# A nanobody against a phage head closure protein

The target was the phage head closure protein from Hyphomicrobiales: MTVFFIDPGRFRAPLALDVADLEPDGAGGLTGGWTETASFYGRVEPVAAGPRFAGDQFLEDTTHRITIRHRADVKAGMRLRKAGRHFAILSVHDPDESGRYLVCLAREEQL

The starting binder was a nanobody (VHH): DVQLQASGGGSVQAGGSLRLSCVASQNITDDMALGWYRQVPGSQRERVALIYSETTNYAGSVEGRFTISRDNAKNSIYLQMNNLKPEDSAVYYCRAILGISYWGQGTQVTVSS

Backbone model:
């Protein structure tokens, strides 16, 4: 397959979009870390060994590709969350420059 | 350090309207998440509304009645509250989030039946 195909009917994963939000915990440390700013559906795909598009590069530590409908408020440094799983957004791009979709390259944060 | 000053609270009959204002001591930027929260005695603060970039979010209990907005040129965050109900009575706080949260002082809203 040499063409990336996006099927928005597969945008079935409920996702929350978070920004960093640390607060003091009352015991001299910091706690918490995130506030949800939006929720929407997307497709969460693990990165697998396979063909790469010419000129495309995975970022270091990318574990997942998350595809959503285009929106202005999703940026690197934010986090996507699915059912207790957390994905740090490493980069965001419009895969076909149509203004319809965004692809987020993300690292799943581990225990 | 961002300091926030909330105002515009007061007493109003059910069905009435109030507009809350919150002025920041520093420039408000588009990379801040800005919000209004409320607290009834004995409860935790709850989010009423949040604005980030072009996206707004509302608690279900206020959707369609309350509108959050901001004016970056005036360093201000607003909450327009229409069709107020007695259950909207609370202390209202504004919040700005940029890595950490900054909170305003509360302004009391009291809605009589």
């Amino acid at each position: 397959m040499t063409v990336f195909f996006i099927d928005p009917g597969r945008f079935r994963a409920p996702l929350a979009l978070d920004v960093a939000d640390l607060e003091p915990d009352g015991a001299g440390g910091l706690t918490g870390g995130w506030t949800e700013t939006a929720s929407f559906y997307g497709r969460v795909e693990p990165v697998a060994a396979g063909p790469r598009f010419a000129g495309d590069q995975f970022l270091e530590d990318t574990t997942h590709r998350i595809t959503i409908r285009h929106r202005a408020d999703v940026k690197a440094g934010m986090r996507l969350r699915k059912a207790g799983r957390h994905f740090a957004i490493l980069s965001v791009h419009d895969p076909d420059e149509s203004g319809r979709y965004l692809v987020c390259l993300a690292r799943e944060e581990q225990l | 350090d961002v300091q926030l000053q909330a105002s515009g609270g007061g007493s109003v009959q059910a069905g009435g309207s109030l507009r809350l204002s919150c002025v920041a001591s520093q420039n408000i930027t588009d990379d801040m998440a800005l919000g209004w929260y409320r607290q009834v005695p004995g409860s935790q603060r709850e989010r009423v509304a949040l604005i980030y970039s072009e996206t707004t979010n509302y608690a279900g209990s206020v959707e369609g009645r309350f509108t959050i907005s901001r004016d970056n040129a005036k360093n201000s965050i607003y909450l327009q509250m229409n069709n107020l109900k007695p259950e909207d009575s609370a202390v209202y706080y504004c919040r700005a989030i940029l890595g950490i949260s900054y909170w305003g002082q509360g302004t009391q809203v009291t809605v009589s039946s």

Every structure and binding outcome described here came from prediction, and none from measurement. Numbering is sequential along each chain and follows no antibody scheme.

The site combined strands and loops. The binder's CDR2 loop lay against target Val19, Thr37 and Met78 and the loop bearing Arg71 and Asp73. Its CDR3 loop met target Thr35 and the acidic stretch of Asp21, Leu22 and Glu23.

## 1. Position 55

The first mutant had tyrosine in place of binder Thr55, which had hydrogen-bonded to target Arg71 and Asp73. Next to the starting design, it was predicted to bind better, and it became the current lead.

Tyr55 rested against both residues and hydrogen-bonded to the backbone of target Ala72, so its longer reach may have helped. Elsewhere, binder Asp31 gained a salt bridge to target Lys75, while binder Arg95 lost one to target Glu23.

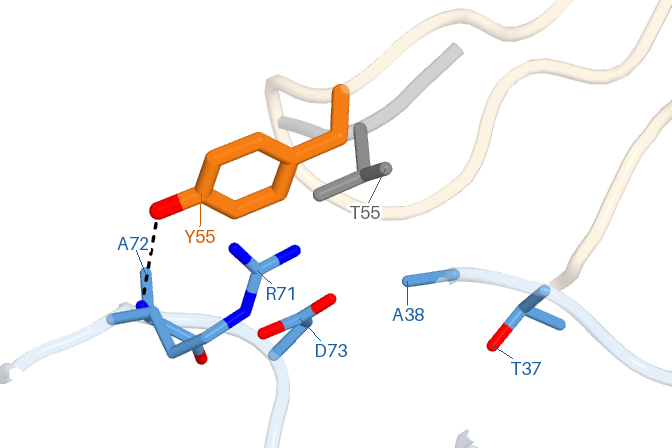
Tyrosine (orange) in place of Thr55 (gray), with target residues including Arg71, Ala72 and Asp73 in blue. Here and below, any dashes link polar atoms that lie close in one sampled model; the text follows the consensus of the predictions, so the two can differ.

## 2. Positions 53 and 101

This mutant carried tyrosine in place of Ser53, which had touched target Asp73, and alanine in place of Ser101, which had hydrogen-bonded to target Asp21. With these swaps, the modelled interaction was severely undermined, and the pair was discarded.

Tyr53 contacted target Ala72 and Asp73, while Ala101 made a backbone hydrogen bond with target Leu22. The bonds from position 101 to target Asp21 disappeared, as did the salt bridge to target Lys75. This mutant alone could not apportion the blame.

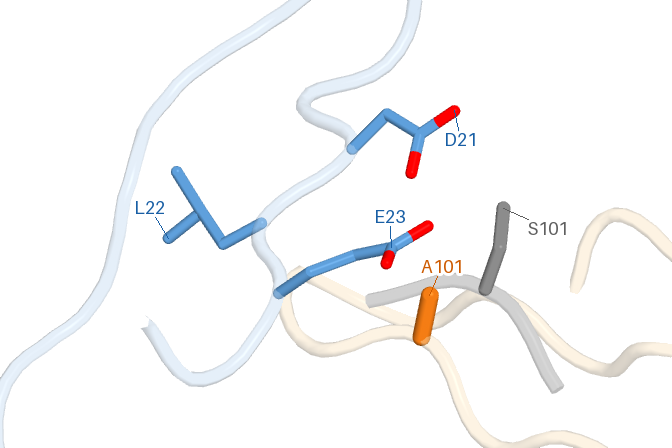
Alanine in place of Ser101, beside target Asp21, Leu22 and Glu23.

## 3. Position 53

Tyrosine in place of Ser53, next to target Asp73, was then tried alone. In predicted binding, the advantage went to the current lead, which was kept.

The ring again reached target Ala72, but binder Asp31 lost its bridge to target Lys75, and binder Asn57 its bond to the backbone of target Thr37. Fitting the ring may have displaced these contacts. The loss was smaller than in mutant 2, suggesting that Ala101 had added a cost there.

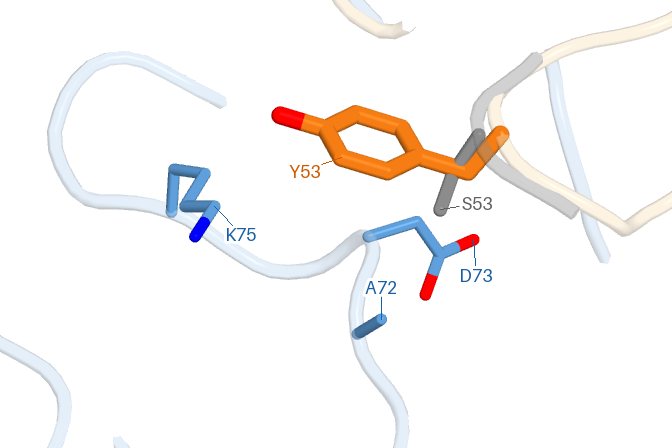
Tyrosine in place of Ser53, beside target Ala72, Asp73 and Lys75.

## 4. Positions 52 and 53

Tyrosine in place of Ser53 returned, joined by arginine in place of Tyr52. Both old residues had touched target Asp73, and Tyr52 had also covered target Val19, Thr37 and Met78. Next to the current lead, this mutant was predicted to bind better, and both swaps were carried forward.

Arg52 lay along target Val19, Asp73 and Met78 and hydrogen-bonded to the Asp73 backbone, while Tyr53 met target Ala72 and Asp73. Binder Asp31, Arg47 and Leu50 each lost a contact. Since only position 52 differed from mutant 3, arginine accounted for the reversal, perhaps by bringing positive charge near the aspartate while its stem preserved some packing.

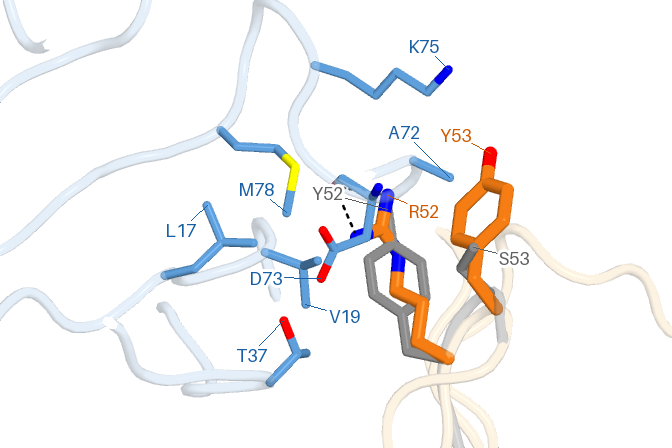
Arginine in place of Tyr52 and tyrosine in place of Ser53, near target Val19, Ala72, Asp73 and Met78.

## 5. Positions 31 and 57

Glutamate went in place of Asp31 in CDR1, by now without a steady partner, and leucine in place of Asn57, which only grazed target Glu36, Thr37 and Ala38. Owing to these swaps, the computed interaction was reinforced, and the mutant became the current lead.

Leu57 settled against all three strand residues, whereas Glu31 merely brushed target Lys75. Closer nonpolar packing on the strand was a plausible cause, although neither swap was tested alone.

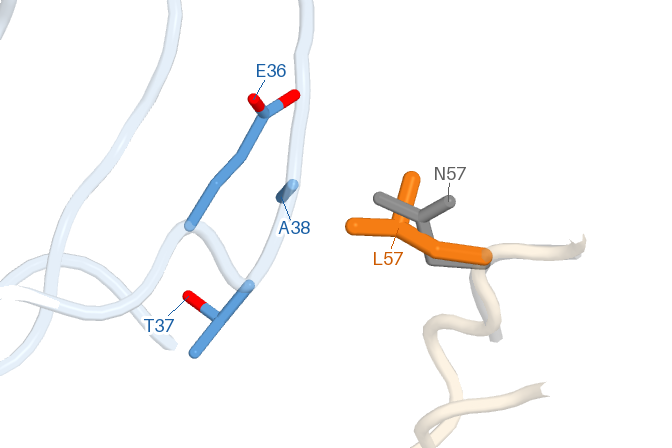
Leucine in place of Asn57, beside target Glu36, Thr37 and Ala38.

## 6. Positions 100 and 101

This mutant had threonine in place of Ile100, which had leaned on target Leu22 and Leu30, and glycine in place of Ser101, the partner of target Asp21. In predicted binding, the current lead held a large advantage and stayed.

No reliable pose emerged. Threonine would offer the two leucines less nonpolar surface, and glycine would remove a hydroxyl and loosen the loop. Either could have mattered.

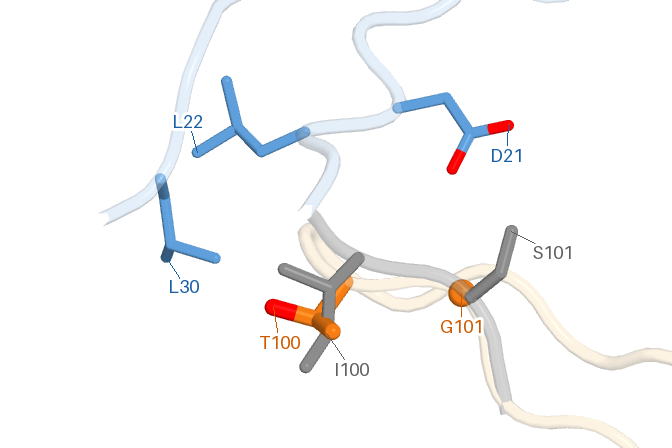
Threonine in place of Ile100 and glycine in place of Ser101, laid onto the earlier pose near target Asp21, Leu22 and Leu30.

## 7. Position 52

Lysine went in place of Arg52, which now touched target Thr37, Asp73 and Met78 and bonded to the Asp73 backbone. Next to the current lead, the mutant was predicted to bind far worse, and it was dropped.

Its placement was too uncertain to reveal contacts. Positive charge alone was apparently insufficient, and arginine's flat guanidinium group, with its several hydrogen-bond donors, may have fitted where lysine's amine could not.

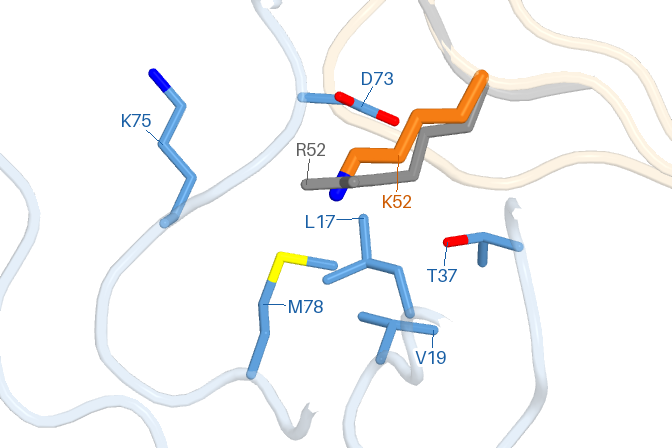
Lysine in place of Arg52, laid onto the earlier pose near target Thr37, Asp73 and Met78.

## 8. Position 101

The only swap was alanine in place of Ser101, which had hydrogen-bonded to target Asp21. The modelled interaction was essentially undisturbed, and the current lead was retained.

Ala101 paired backbone to backbone with target Leu22, while binder Ile100 slipped off that leucine. Target Glu23 gained a salt bridge from binder Arg95 and a hydrogen bond from binder Trp103. Gains seemed to offset losses here, unlike in the setting of mutant 2.

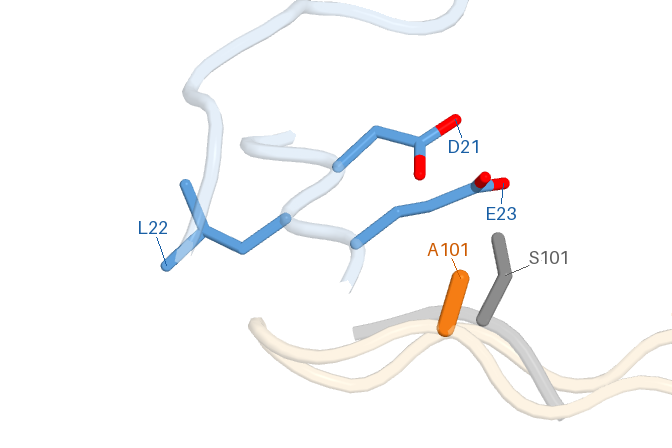
Alanine in place of Ser101, beside target Asp21, Leu22 and Glu23.

## 9. Positions 55 and 101

Asparagine in place of Tyr55, which had engaged target Arg71, Ala72 and Asp73, accompanied alanine in place of Ser101, the partner of target Asp21. Predicted binding was roughly tied with the current lead, and neither swap was kept.

Asn55 touched target Ala38 and hydrogen-bonded to target Arg71 and Asp73, while CDR3 rearranged as in mutant 8. A ring at position 55 thus appeared dispensable when another side chain engaged this loop well.

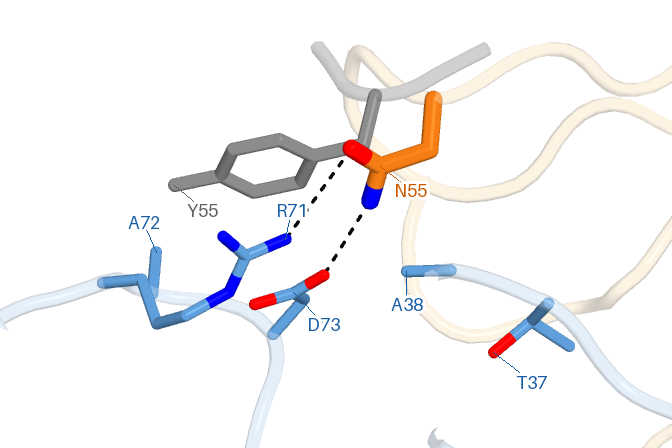
Asparagine in place of Tyr55, near target Ala38, Arg71, Ala72 and Asp73.

## 10. Positions 95 and 101

This mutant had lysine in place of Arg95 and alanine in place of Ser101. The old residues had held target Asp21 by a salt bridge and hydrogen bonds, respectively. Next to the current lead, it was predicted to bind about equally well, and it was not adopted.

Lys95 bridged to target Asp21 and Glu23, and Ala101 again bonded to the backbone of target Leu22. In contrast to position 52, either positive side chain seemed adequate.

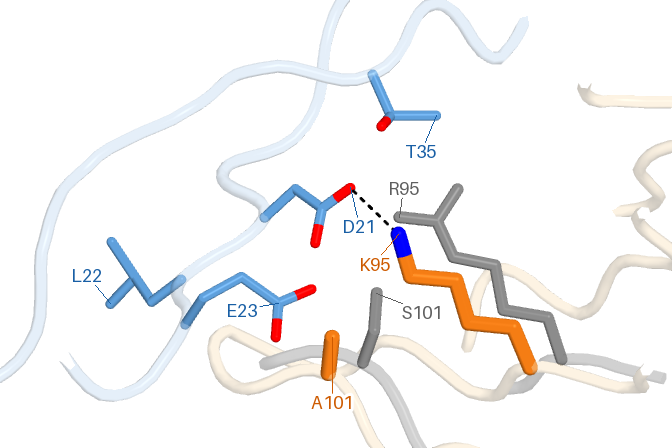
Lysine in place of Arg95 and alanine in place of Ser101, near target Asp21, Leu22 and Glu23.

## 11. Positions 100 and 101

Methionine went in place of Ile100, the neighbour of target Leu22 and Leu30, and alanine in place of Ser101, bonded to target Asp21. The swaps left the computed interaction largely undisturbed, and the current lead stood.

Met100 covered both leucines, Ala101 engaged target Leu22 and Glu23, and binder Arg95 added bonds to target Glu23 and Thr35. Another sizeable nonpolar side chain could apparently serve this patch.

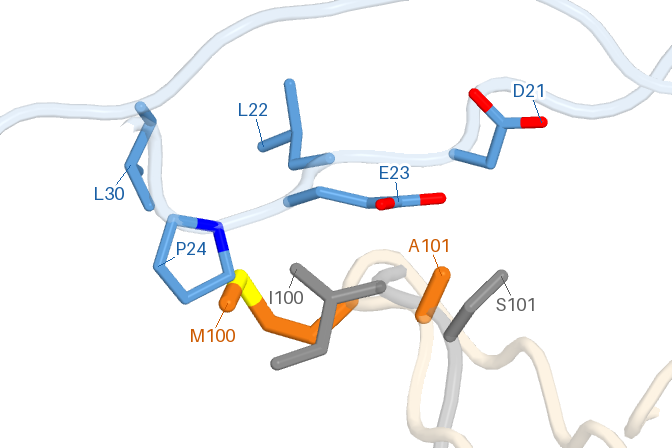
Methionine in place of Ile100 and alanine in place of Ser101, near target Leu22, Glu23 and Leu30.

## 12. Positions 57 and 101

The swaps were tyrosine in place of Leu57, which had lain on target Glu36 to Ala38, and aspartate in place of Ser101, bonded to target Asp21. The predicted advantage went heavily to the current lead, which remained.

The complex could not be modelled with confidence. Asp101 may have been repelled by target Asp21 and Glu23, or the tyrosine may have crowded the strand.

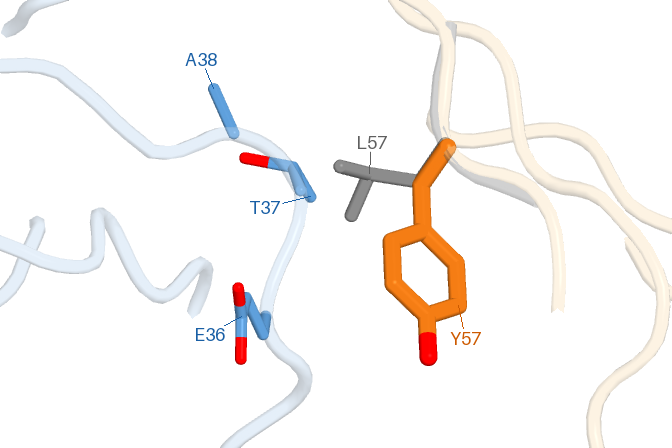
Tyrosine in place of Leu57, laid onto the earlier pose near target Glu36, Thr37 and Ala38.

## 13. Positions 57 and 97

Valine went in place of Leu57, on target Glu36 to Ala38, and threonine in place of Ile97, which had rested on target Asp21 and Thr35. Next to the current lead, the mutant was expected to bind far worse, and it was set aside.

There was no dependable pose to inspect. Both swaps shortened a nonpolar side chain, so packing may have suffered at either place.

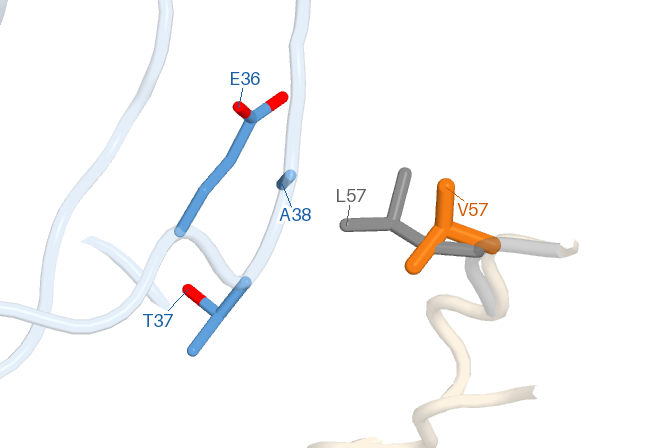
Valine in place of Leu57, laid onto the earlier pose near target Glu36, Thr37 and Ala38.

## 14. Positions 95 and 97

This mutant carried glutamine in place of Arg95, salt-bridged to target Asp21, and leucine in place of Ile97, which had touched target Asp21 and Thr35. With these swaps, the predicted interaction was greatly undermined, and both were discarded.

The binding geometry was unresolved. Neutral glutamine could not form the bridge that arginine and lysine had made, although leucine's different branching might also have contributed.

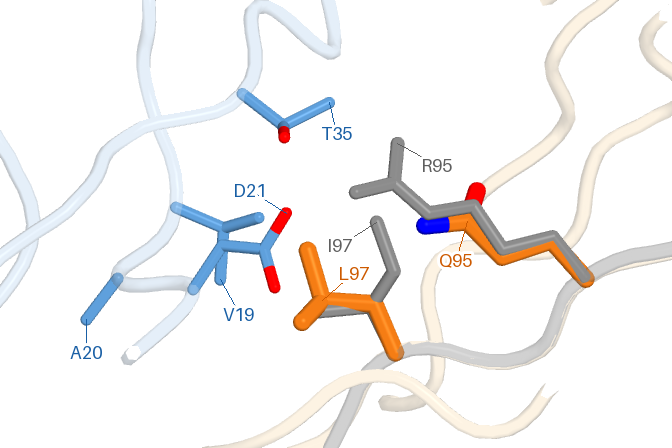
Glutamine in place of Arg95 and leucine in place of Ile97, laid onto the earlier pose near target Asp21 and Thr35.

## 15. Positions 53 and 97

Valine in place of Tyr53, which had covered target Ala72 and Asp73, came with threonine in place of Ile97, the neighbour of target Asp21 and Thr35. In computed binding, the current lead won by a wide margin and was kept.

No trustworthy contacts were available. Thr97 had now appeared in two steep losses, which made it a suspect, but each time a second swap could have been responsible.

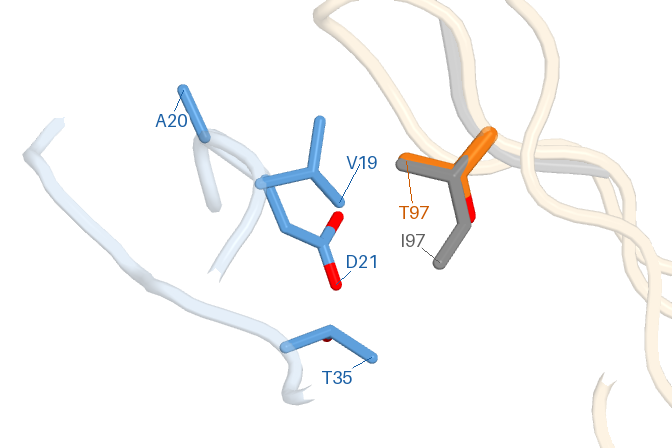
Threonine in place of Ile97, laid onto the earlier pose near target Val19, Asp21 and Thr35.

## 16. Positions 53 and 57

Two starting residues returned: serine in place of Tyr53, which had touched target Ala72 and Asp73, and asparagine in place of Leu57, on target Glu36 to Ala38. Next to the current lead, this mutant was predicted to bind far worse, and it was dropped.

Both restored residues only skimmed the target. The lost packing probably explained the decline, which a closer contact between binder Glu31 and target Lys75 did not prevent.

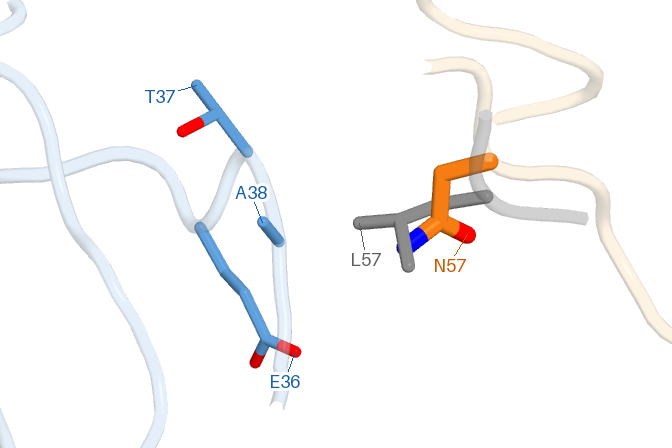
Asparagine in place of Leu57, beside target Glu36, Thr37 and Ala38.

## The resulting design

Mutant 5 was the best overall, with a confidently modelled interface and far better predicted binding than the start. It carried Glu31, Arg52, Tyr53, Tyr55 and Leu57.

Its sequence was: DVQLQASGGGSVQAGGSLRLSCVASQNITDEMALGWYRQVPGSQRERVALIRYEYTLYAGSVEGRFTISRDNAKNSIYLQMNNLKPEDSAVYYCRAILGISYWGQGTQVTVSS

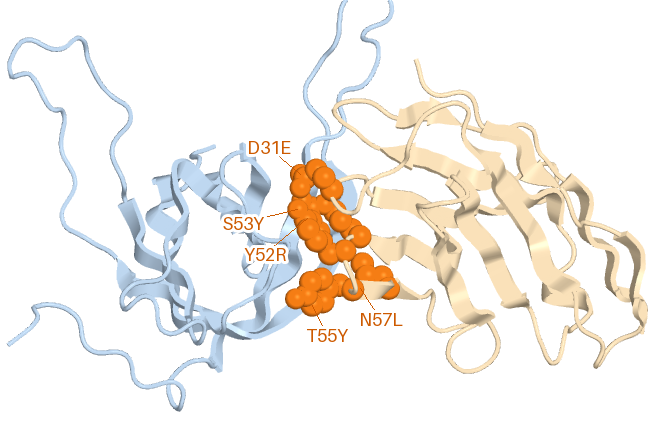
The final complex, with the target pale blue, the binder pale orange and the side chains that differ from the start as orange spheres.

## What the predictions favored

In the binder's CDR2, the predictions favored arginine at 52, against target Asp73 and Met78, together with tyrosine at 53 and leucine at 57 for packing. Tyr53 was unfavorable while position 52 remained tyrosine. Position 55 did better with tyrosine than threonine and tolerated asparagine. Framework Arg47 and Leu50 added contacts to target Glu36 and Thr37 but were never varied.

In CDR3, they favored a positive residue at 95 for target Asp21, isoleucine at 97, and isoleucine or methionine at 100 for target Leu22 and Leu30. Binder Gly99 supplied a backbone bond to target Leu22, and position 101 accepted serine or alanine in the best design.

The clearest swap to avoid was lysine at 52. Less certainly, since the evidence came from paired swaps, the predictions disfavored smaller or more polar residues at 53, 57, 97 and 100, tyrosine at 57, glutamine at 95, leucine at 97, and glycine or aspartate at 101.